Refining an antibody Fv against the copper chaperone CopZ

The target is the bacterial copper chaperone CopZ.

Target sequence: MADKREILNVGGMSCEMCAKSVARALKTLDGVHHVKVELDDDLVEVDYDESKVELAALKKAVEEAGYDIV

Starting Fv, with the heavy chain (HC) and light chain (LC) each numbered sequentially: VH: QVQLVQSGAEVKKPGASVKVSCRASGYTFTNYRVSWVRQAPGQGLEWMGWIILNTGATDYSQKLQGRVTMTTDTSTNTVYMELRTLQSDDTAVYYCARIVFIPGRGSRSIIKMVWGQGTTVTVSS VL: DVVMTQSPLSLPVTLGQPASISCRSSQSHVHSDGYTSLNWFQQGPGQSPRRLIYKVSTRISGVPDRFSGSGSGTDFTLKISRVEAEDVGVYYCMQKVQSRRTFGGGTKVEIK

All structures and binding changes described here are computational predictions, not laboratory observations.

The first step is HC Y32I, in CDR-H1, and with it the predicted association with the target seems to improve. Both tyrosine and isoleucine only graze target N9, so the contacts do not explain the gain. This variant becomes the current lead.

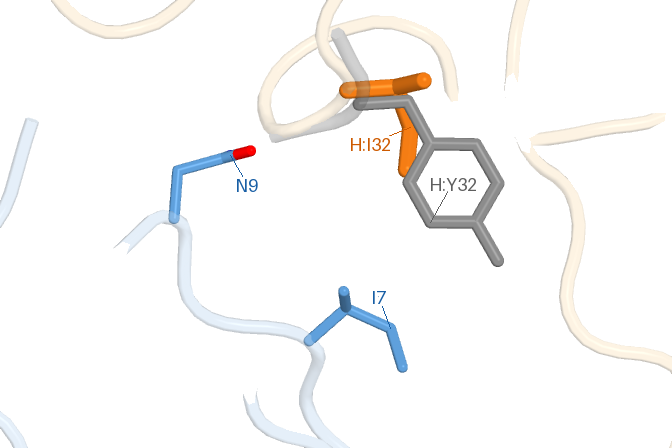
HC Y32I beside target I7 and N9, with the old side chain in gray, the new one in orange and target residues in blue. Here and below, any dashes link polar atoms that lie close in one sampled model; some don't hold up in repeat predictions, and the text doesn't count them.

Introducing HC A57G, S109Y and I111S lowers the predicted affinity. In CDR-H3, HC S109 hydrogen-bonds to target R5 and E45, whereas tyrosine bonds to and rests against R5 but releases E45. Serine at HC 111 gives up the packing on target E38, and glycine at HC 57 loses a faint touch on target V70. The losses at the strand glutamates are the likelier cause, and the current lead stays.

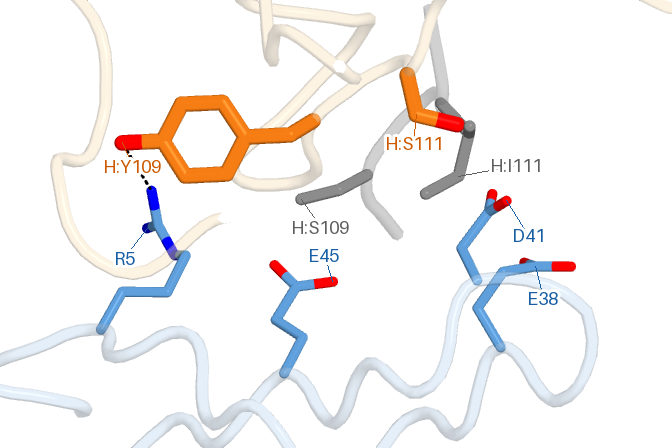
HC S109Y and I111S with target R5, E38, D41 and E45.

Carrying HC N31Q, HC I102H and LC Y35G, the binder is greatly impaired in modelled binding relative to the current lead. LC Y35, in CDR-L1, lies against target S14, C15 and L39 and hydrogen-bonds to the backbone and side chain of target D40. Glycine does none of this, which probably explains much of the drop. Glutamine at HC 31 keeps the bonds to target E6 and I7, though not N9, and HC 102 makes no lasting contact either way. The set is discarded.

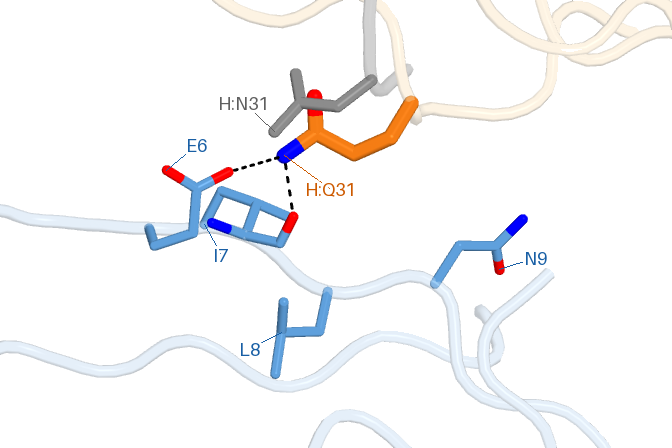
HC N31Q with target E6, I7, L8 and N9.

The combination of HC I111W, LC D33G and LC S37R is expected to weaken binding. The tryptophan extends from target E38 to I7, L43 and E45, and the arginine gains a salt bridge to target D42. However, glycine loses the hydrogen bonds from LC D33 to the backbone of target E16 and M17, and HC W50 and I52 lose packing elsewhere. These losses appear to outweigh the additions, and the current lead is kept.

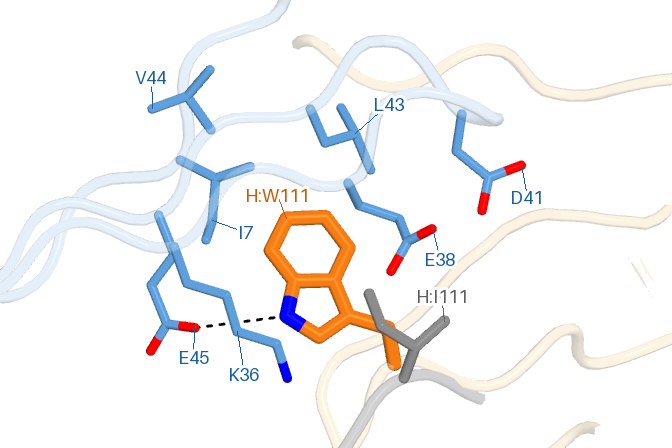
HC I111W among target I7, E38, L43 and E45.

With HC P103H, LC D33L and LC Y35D, the computed association seems to deteriorate. Leucine at LC 33 touches target M17, but its side chain cannot accept hydrogen bonds. Aspartate at LC 35 gives up the tyrosine's contacts and puts a negative charge near target E16, where repulsion is plausible. The salt bridge from LC K55 to that glutamate also disappears, while HC 103 stays out of contact. None of these replacements is kept.

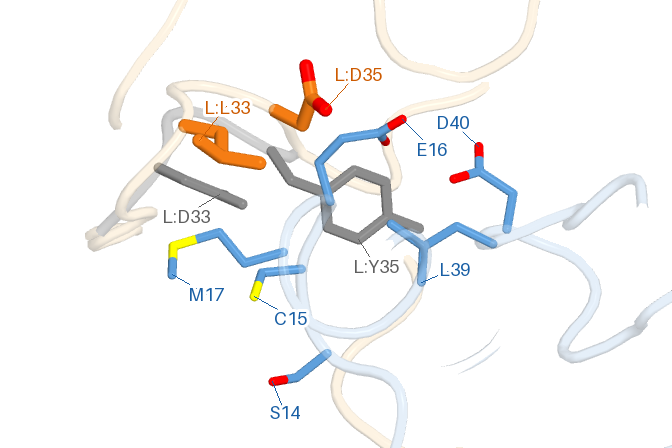
LC Y35D and D33L with target S14, C15, E16, M17, L39 and D40.

Introducing HC R33N, I52L, F101V and I111V sharply lowers the predicted affinity. HC R33 forms a salt bridge with target D42, which the short, neutral asparagine cannot replace. The other changes look milder: HC 52 still meets target N9 and V70, HC 111 still meets target E38, and HC 101 keeps target I7 while losing L43. The missing charge pair is the main suspect, although it is not tested alone. The current lead stands.

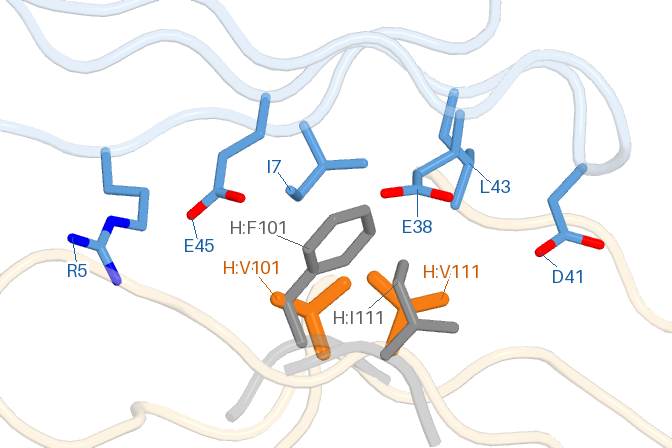
HC F101V and I111V with target I7, E38, L43 and E45.

Carrying HC Y27V, LC D33F and LC K96R, the binder is predicted to bind far less well than the current lead. HC 27 has no stable contact before or after, and arginine at LC 96 preserves the salt bridge to target D42. Phenylalanine at LC 33, however, abandons target C15, E16 and M17. Aspartate probably suits this spot because a carboxylate can accept hydrogen bonds from backbone amides exposed at the start of a helix. The variant is dropped.

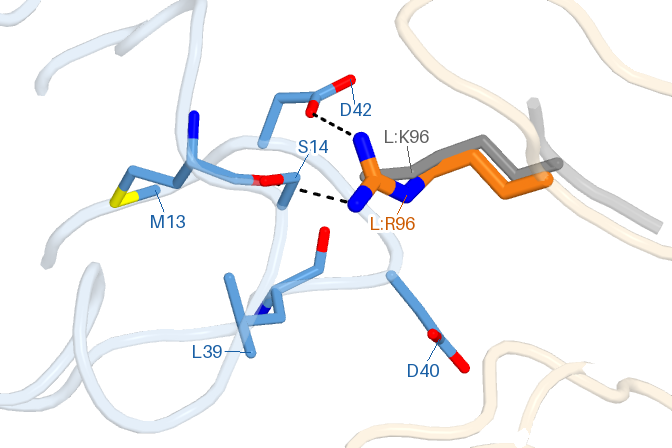
LC K96R with target M13, L39, D40 and D42.

Together, HC N31D, HC I111R, LC D33P and LC R101K are expected to weaken binding greatly. Arginine at HC 111 gains salt bridges to target E38 and D41, but the other positions all lose contacts. Aspartate at HC 31 lacks asparagine's donor group and no longer bonds to target E6 or I7. Proline at LC 33 disengages, and lysine at LC 101 loses target D40 and D42, suggesting that charge alone cannot stand in for arginine's reach and shape. The current lead remains.

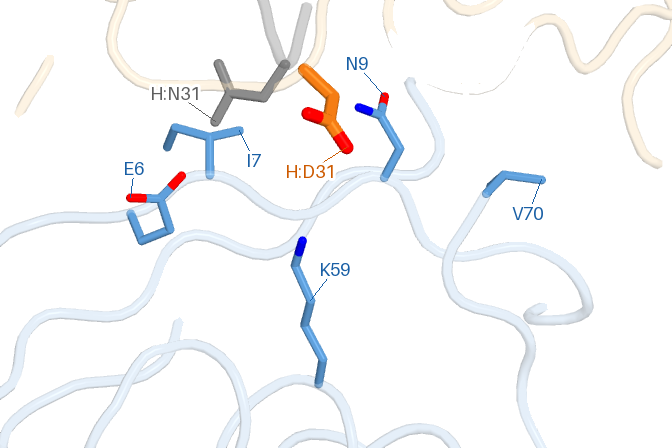
HC N31D with target E6, I7 and N9.

With HC F101L, S107H and R108H, all in CDR-H3, the modelled association seems to improve. Leucine keeps the packing on target I7 but not L43, so an aromatic ring appears dispensable. HC 107 trades a slight touch on target D47 for a hydrogen bond from its own backbone to target R5, and HC 108, previously unengaged, settles against target H34. These new contacts may explain the gain, though no single replacement can be credited. This becomes the current lead.

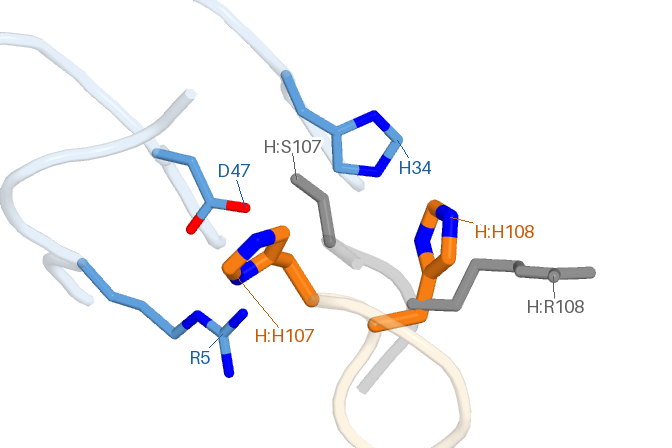
HC S107H and R108H with target R5, H34 and D47.

Introducing HC N31Y, R33H and I99K along with LC Y35M lowers the predicted affinity steeply. The complex cannot be modelled reliably, so only the old contacts offer clues. HC N31 bonds to target E6, I7 and N9, HC R33 pairs with target D42, HC I99 rests on target D41, and LC Y35 holds target D40. Disturbing them all at once is probably too much, and the set is discarded.

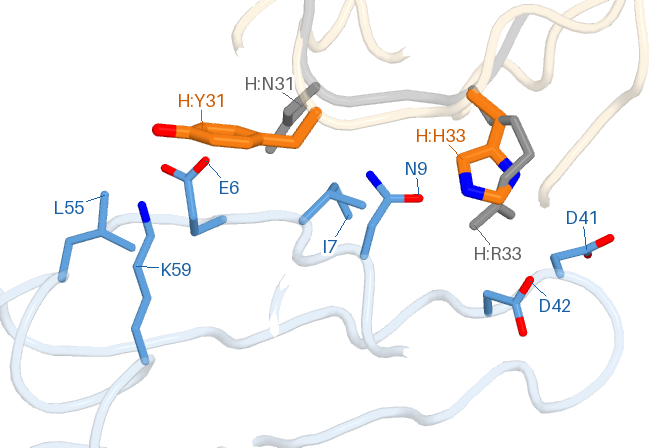
HC N31Y and R33H with target E6, I7, N9, D41 and D42.

Carrying HC I32G, H107R and S109N plus LC S37G, the binder improves on the current lead in predicted binding. Asparagine at HC 109 keeps the hydrogen bonds to target R5 and E45 and adds packing against R5, while HC L101 now reaches target E45. HC 107 loses its bond to target R5, HC 32 withdraws from marginal contacts, and LC 37 still only brushes target D40. A closer fit along the target's strands may be responsible, but the effects cannot be separated. All four replacements pass into the current lead.

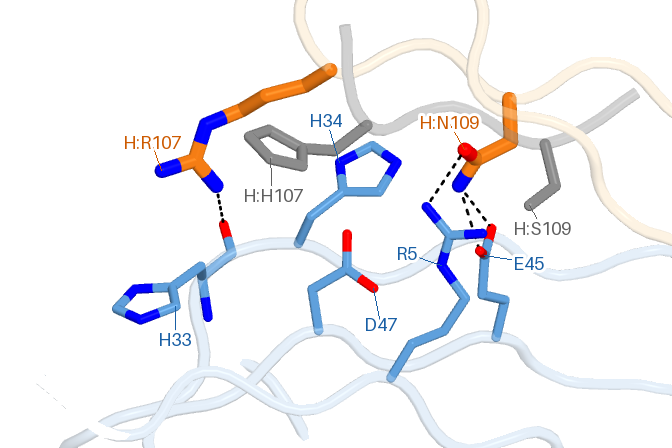
HC S109N and H107R with target R5, H34, E45 and D47.

The next step, HC I52V, HC L101V and LC Y35T, is expected to weaken binding severely. No dependable binding geometry emerges. In the current lead, HC I52 meets target N9, HC L101 meets target I7 and E45, and LC Y35 spans target S14, C15, L39 and D40. Each replacement is smaller, and threonine in particular seems too short to do the tyrosine's work. The current lead is unchanged.

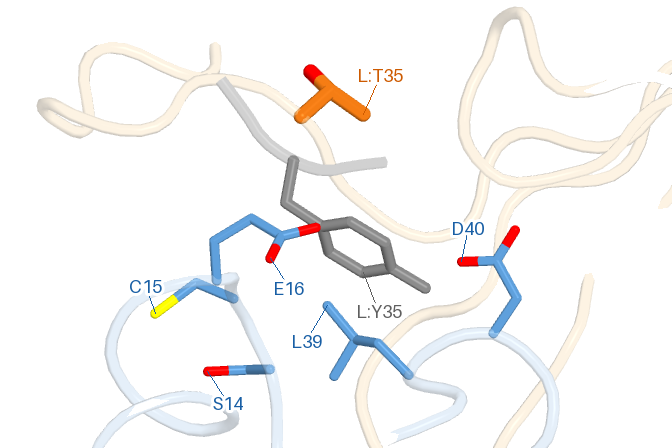
LC Y35T with target S14, C15, E16, L39 and D40.

With HC I99E alone, the predicted association seems to deteriorate greatly. The isoleucine, in CDR-H3, sits against target D41 and L43. The variant cannot be placed on the target with confidence, but a likely explanation is that glutamate brings a negative charge next to an aspartate while removing a nonpolar partner for a leucine. Here the loss belongs to a single replacement, and isoleucine stays.

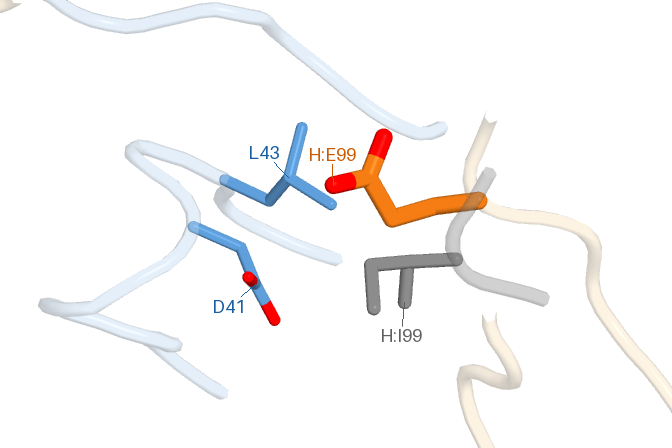
HC I99E with target D41 and L43.

Introducing HC I52W, HC L101M and LC R101N greatly lowers the computed affinity. Tryptophan keeps target N9 and adds D42 and V70, while methionine leaves target I7 for E38 and L43, retaining E45. Asparagine at LC 101, in CDR-L3, loses the salt bridge to target D42 and the bond to the backbone of target D40. This echoes the earlier lysine replacement and suggests that extra packing does not make up for the arginine. The variant is set aside.

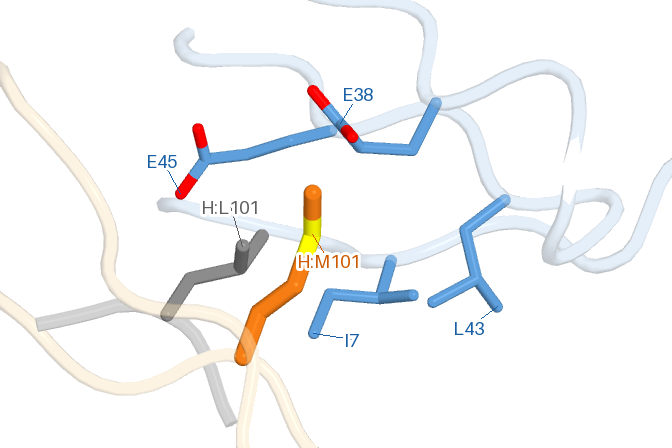
HC L101M with target I7, E38, L43 and E45.

Carrying HC N31L, I99R and I111R, the binder falls far below the current lead in predicted binding. Its placement is too uncertain to assign new contacts. Leucine cannot reproduce the side-chain hydrogen bonds of HC N31 to target E6 and I7, and the arginines replace isoleucines that lie against target D41, L43 and E38. An acidic neighborhood does not seem to guarantee a benefit from positive charge. Nothing is carried forward.

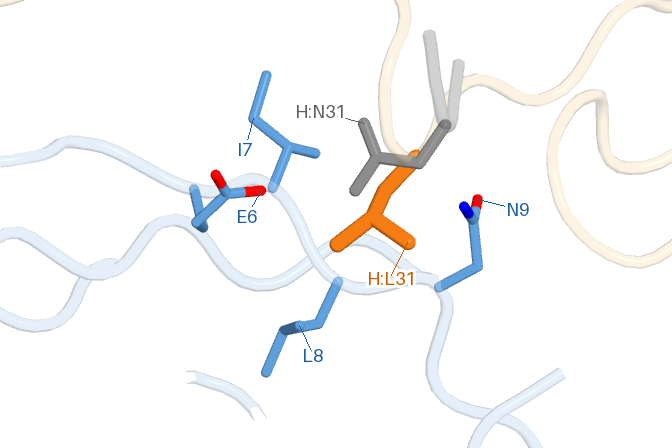
HC N31L with target E6, I7, L8 and N9.

Combining HC F29W, T55M and L101Y with LC K96R is expected to weaken binding by a wide margin. Beforehand, HC F29 rests on target R5 and I7, HC T55 on target V70 and HC L101 on target I7 and E45, while LC K96 pairs with target D42. Every replacement is larger, so crowding is possible, but there is no trustworthy structure to confirm it. The current lead is retained.

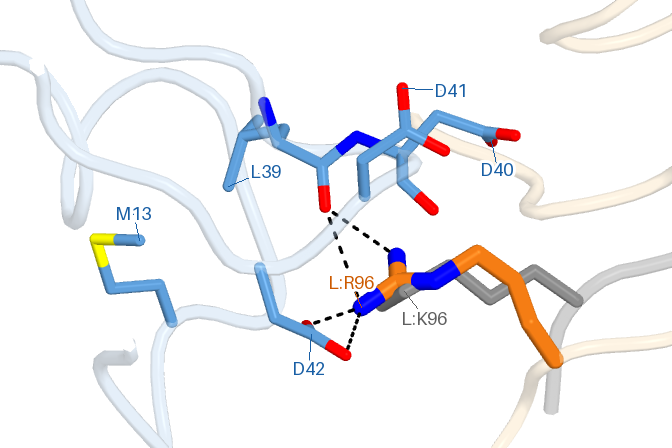
LC K96R with target M13, L39, D40, D41 and D42.

With HC I52Y, LC D33S and LC N39Y, the modelled association seems to deteriorate sharply. The original residues contact target N9, the target C15 to M17 stretch and target D40, respectively, and the variant finds no convincing way to dock. Serine removes the charge at the start of the target helix, and tyrosine may be too bulky to preserve the hydrogen bond of LC N39. These replacements are not adopted.

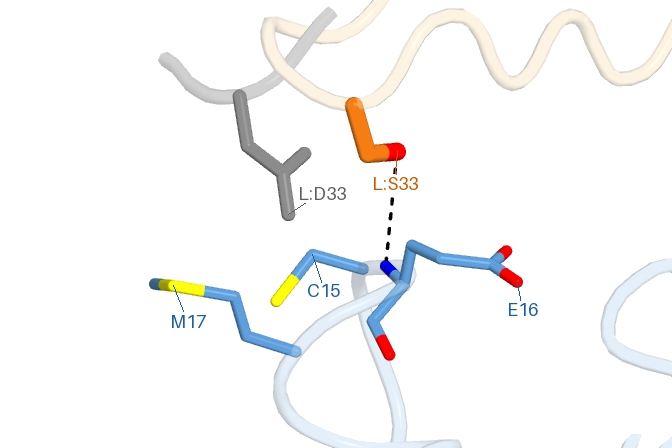
LC D33S with target C15, E16 and M17.

The best design overall is therefore the lead from the eleventh step. Relative to the start, it carries HC Y32G (by way of isoleucine), F101L, S107R (by way of histidine), R108H and S109N, together with LC S37G. It is predicted to bind far better than the starting Fv, with moderate confidence in the modelled interface.

Final sequence: VH: QVQLVQSGAEVKKPGASVKVSCRASGYTFTNGRVSWVRQAPGQGLEWMGWIILNTGATDYSQKLQGRVTMTTDTSTNTVYMELRTLQSDDTAVYYCARIVLIPGRGRHNIIKMVWGQGTTVTVSS VL: DVVMTQSPLSLPVTLGQPASISCRSSQSHVHSDGYTGLNWFQQGPGQSPRRLIYKVSTRISGVPDRFSGSGSGTDFTLKISRVEAEDVGVYYCMQKVQSRRTFGGGTKVEIK

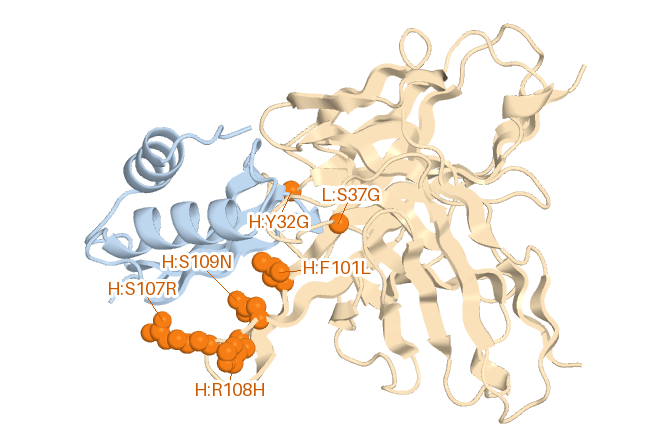
The final complex, with the target in pale blue, the binder in pale orange and side chains that differ from the start as orange spheres.

The predictions favor a binder that meets the target's acidic D40, D41 and D42 with well-placed positive charges and hydrogen-bond donors. HC R33, LC K96 and LC R101 pair with target D42, LC R51 pairs with target D41, and LC Y35 and N39 bond to target D40. Nearby, they favor the tyrosine ring of LC 35 against target S14, C15 and L39, aspartate at LC 33 for the backbone of target E16 and M17, and lysine at LC 55 for the charge of target E16.

Along the target's strands and their edge, the preference is for nonpolar side chains of moderate size, as in HC I52, I99, L101 and I111, with HC F29 covering target R5 and I7 and HC W50 and T55 meeting target V70. Compact hydrogen-bonding residues complete the fit: asparagine at HC 31 for target E6, I7 and N9, and at HC 109 for target R5 and E45.

The predicted gains come from steps that alter marginal positions or make conservative changes in CDR-H3 while leaving the main polar anchors in place. The clearest thing to avoid is a negative charge at HC 99. Combined replacements give less direct warnings against a positive charge there, against replacing LC D33, LC Y35 or the basic residues around target D42, and against trading established hydrogen bonds and salt bridges for extra bulk.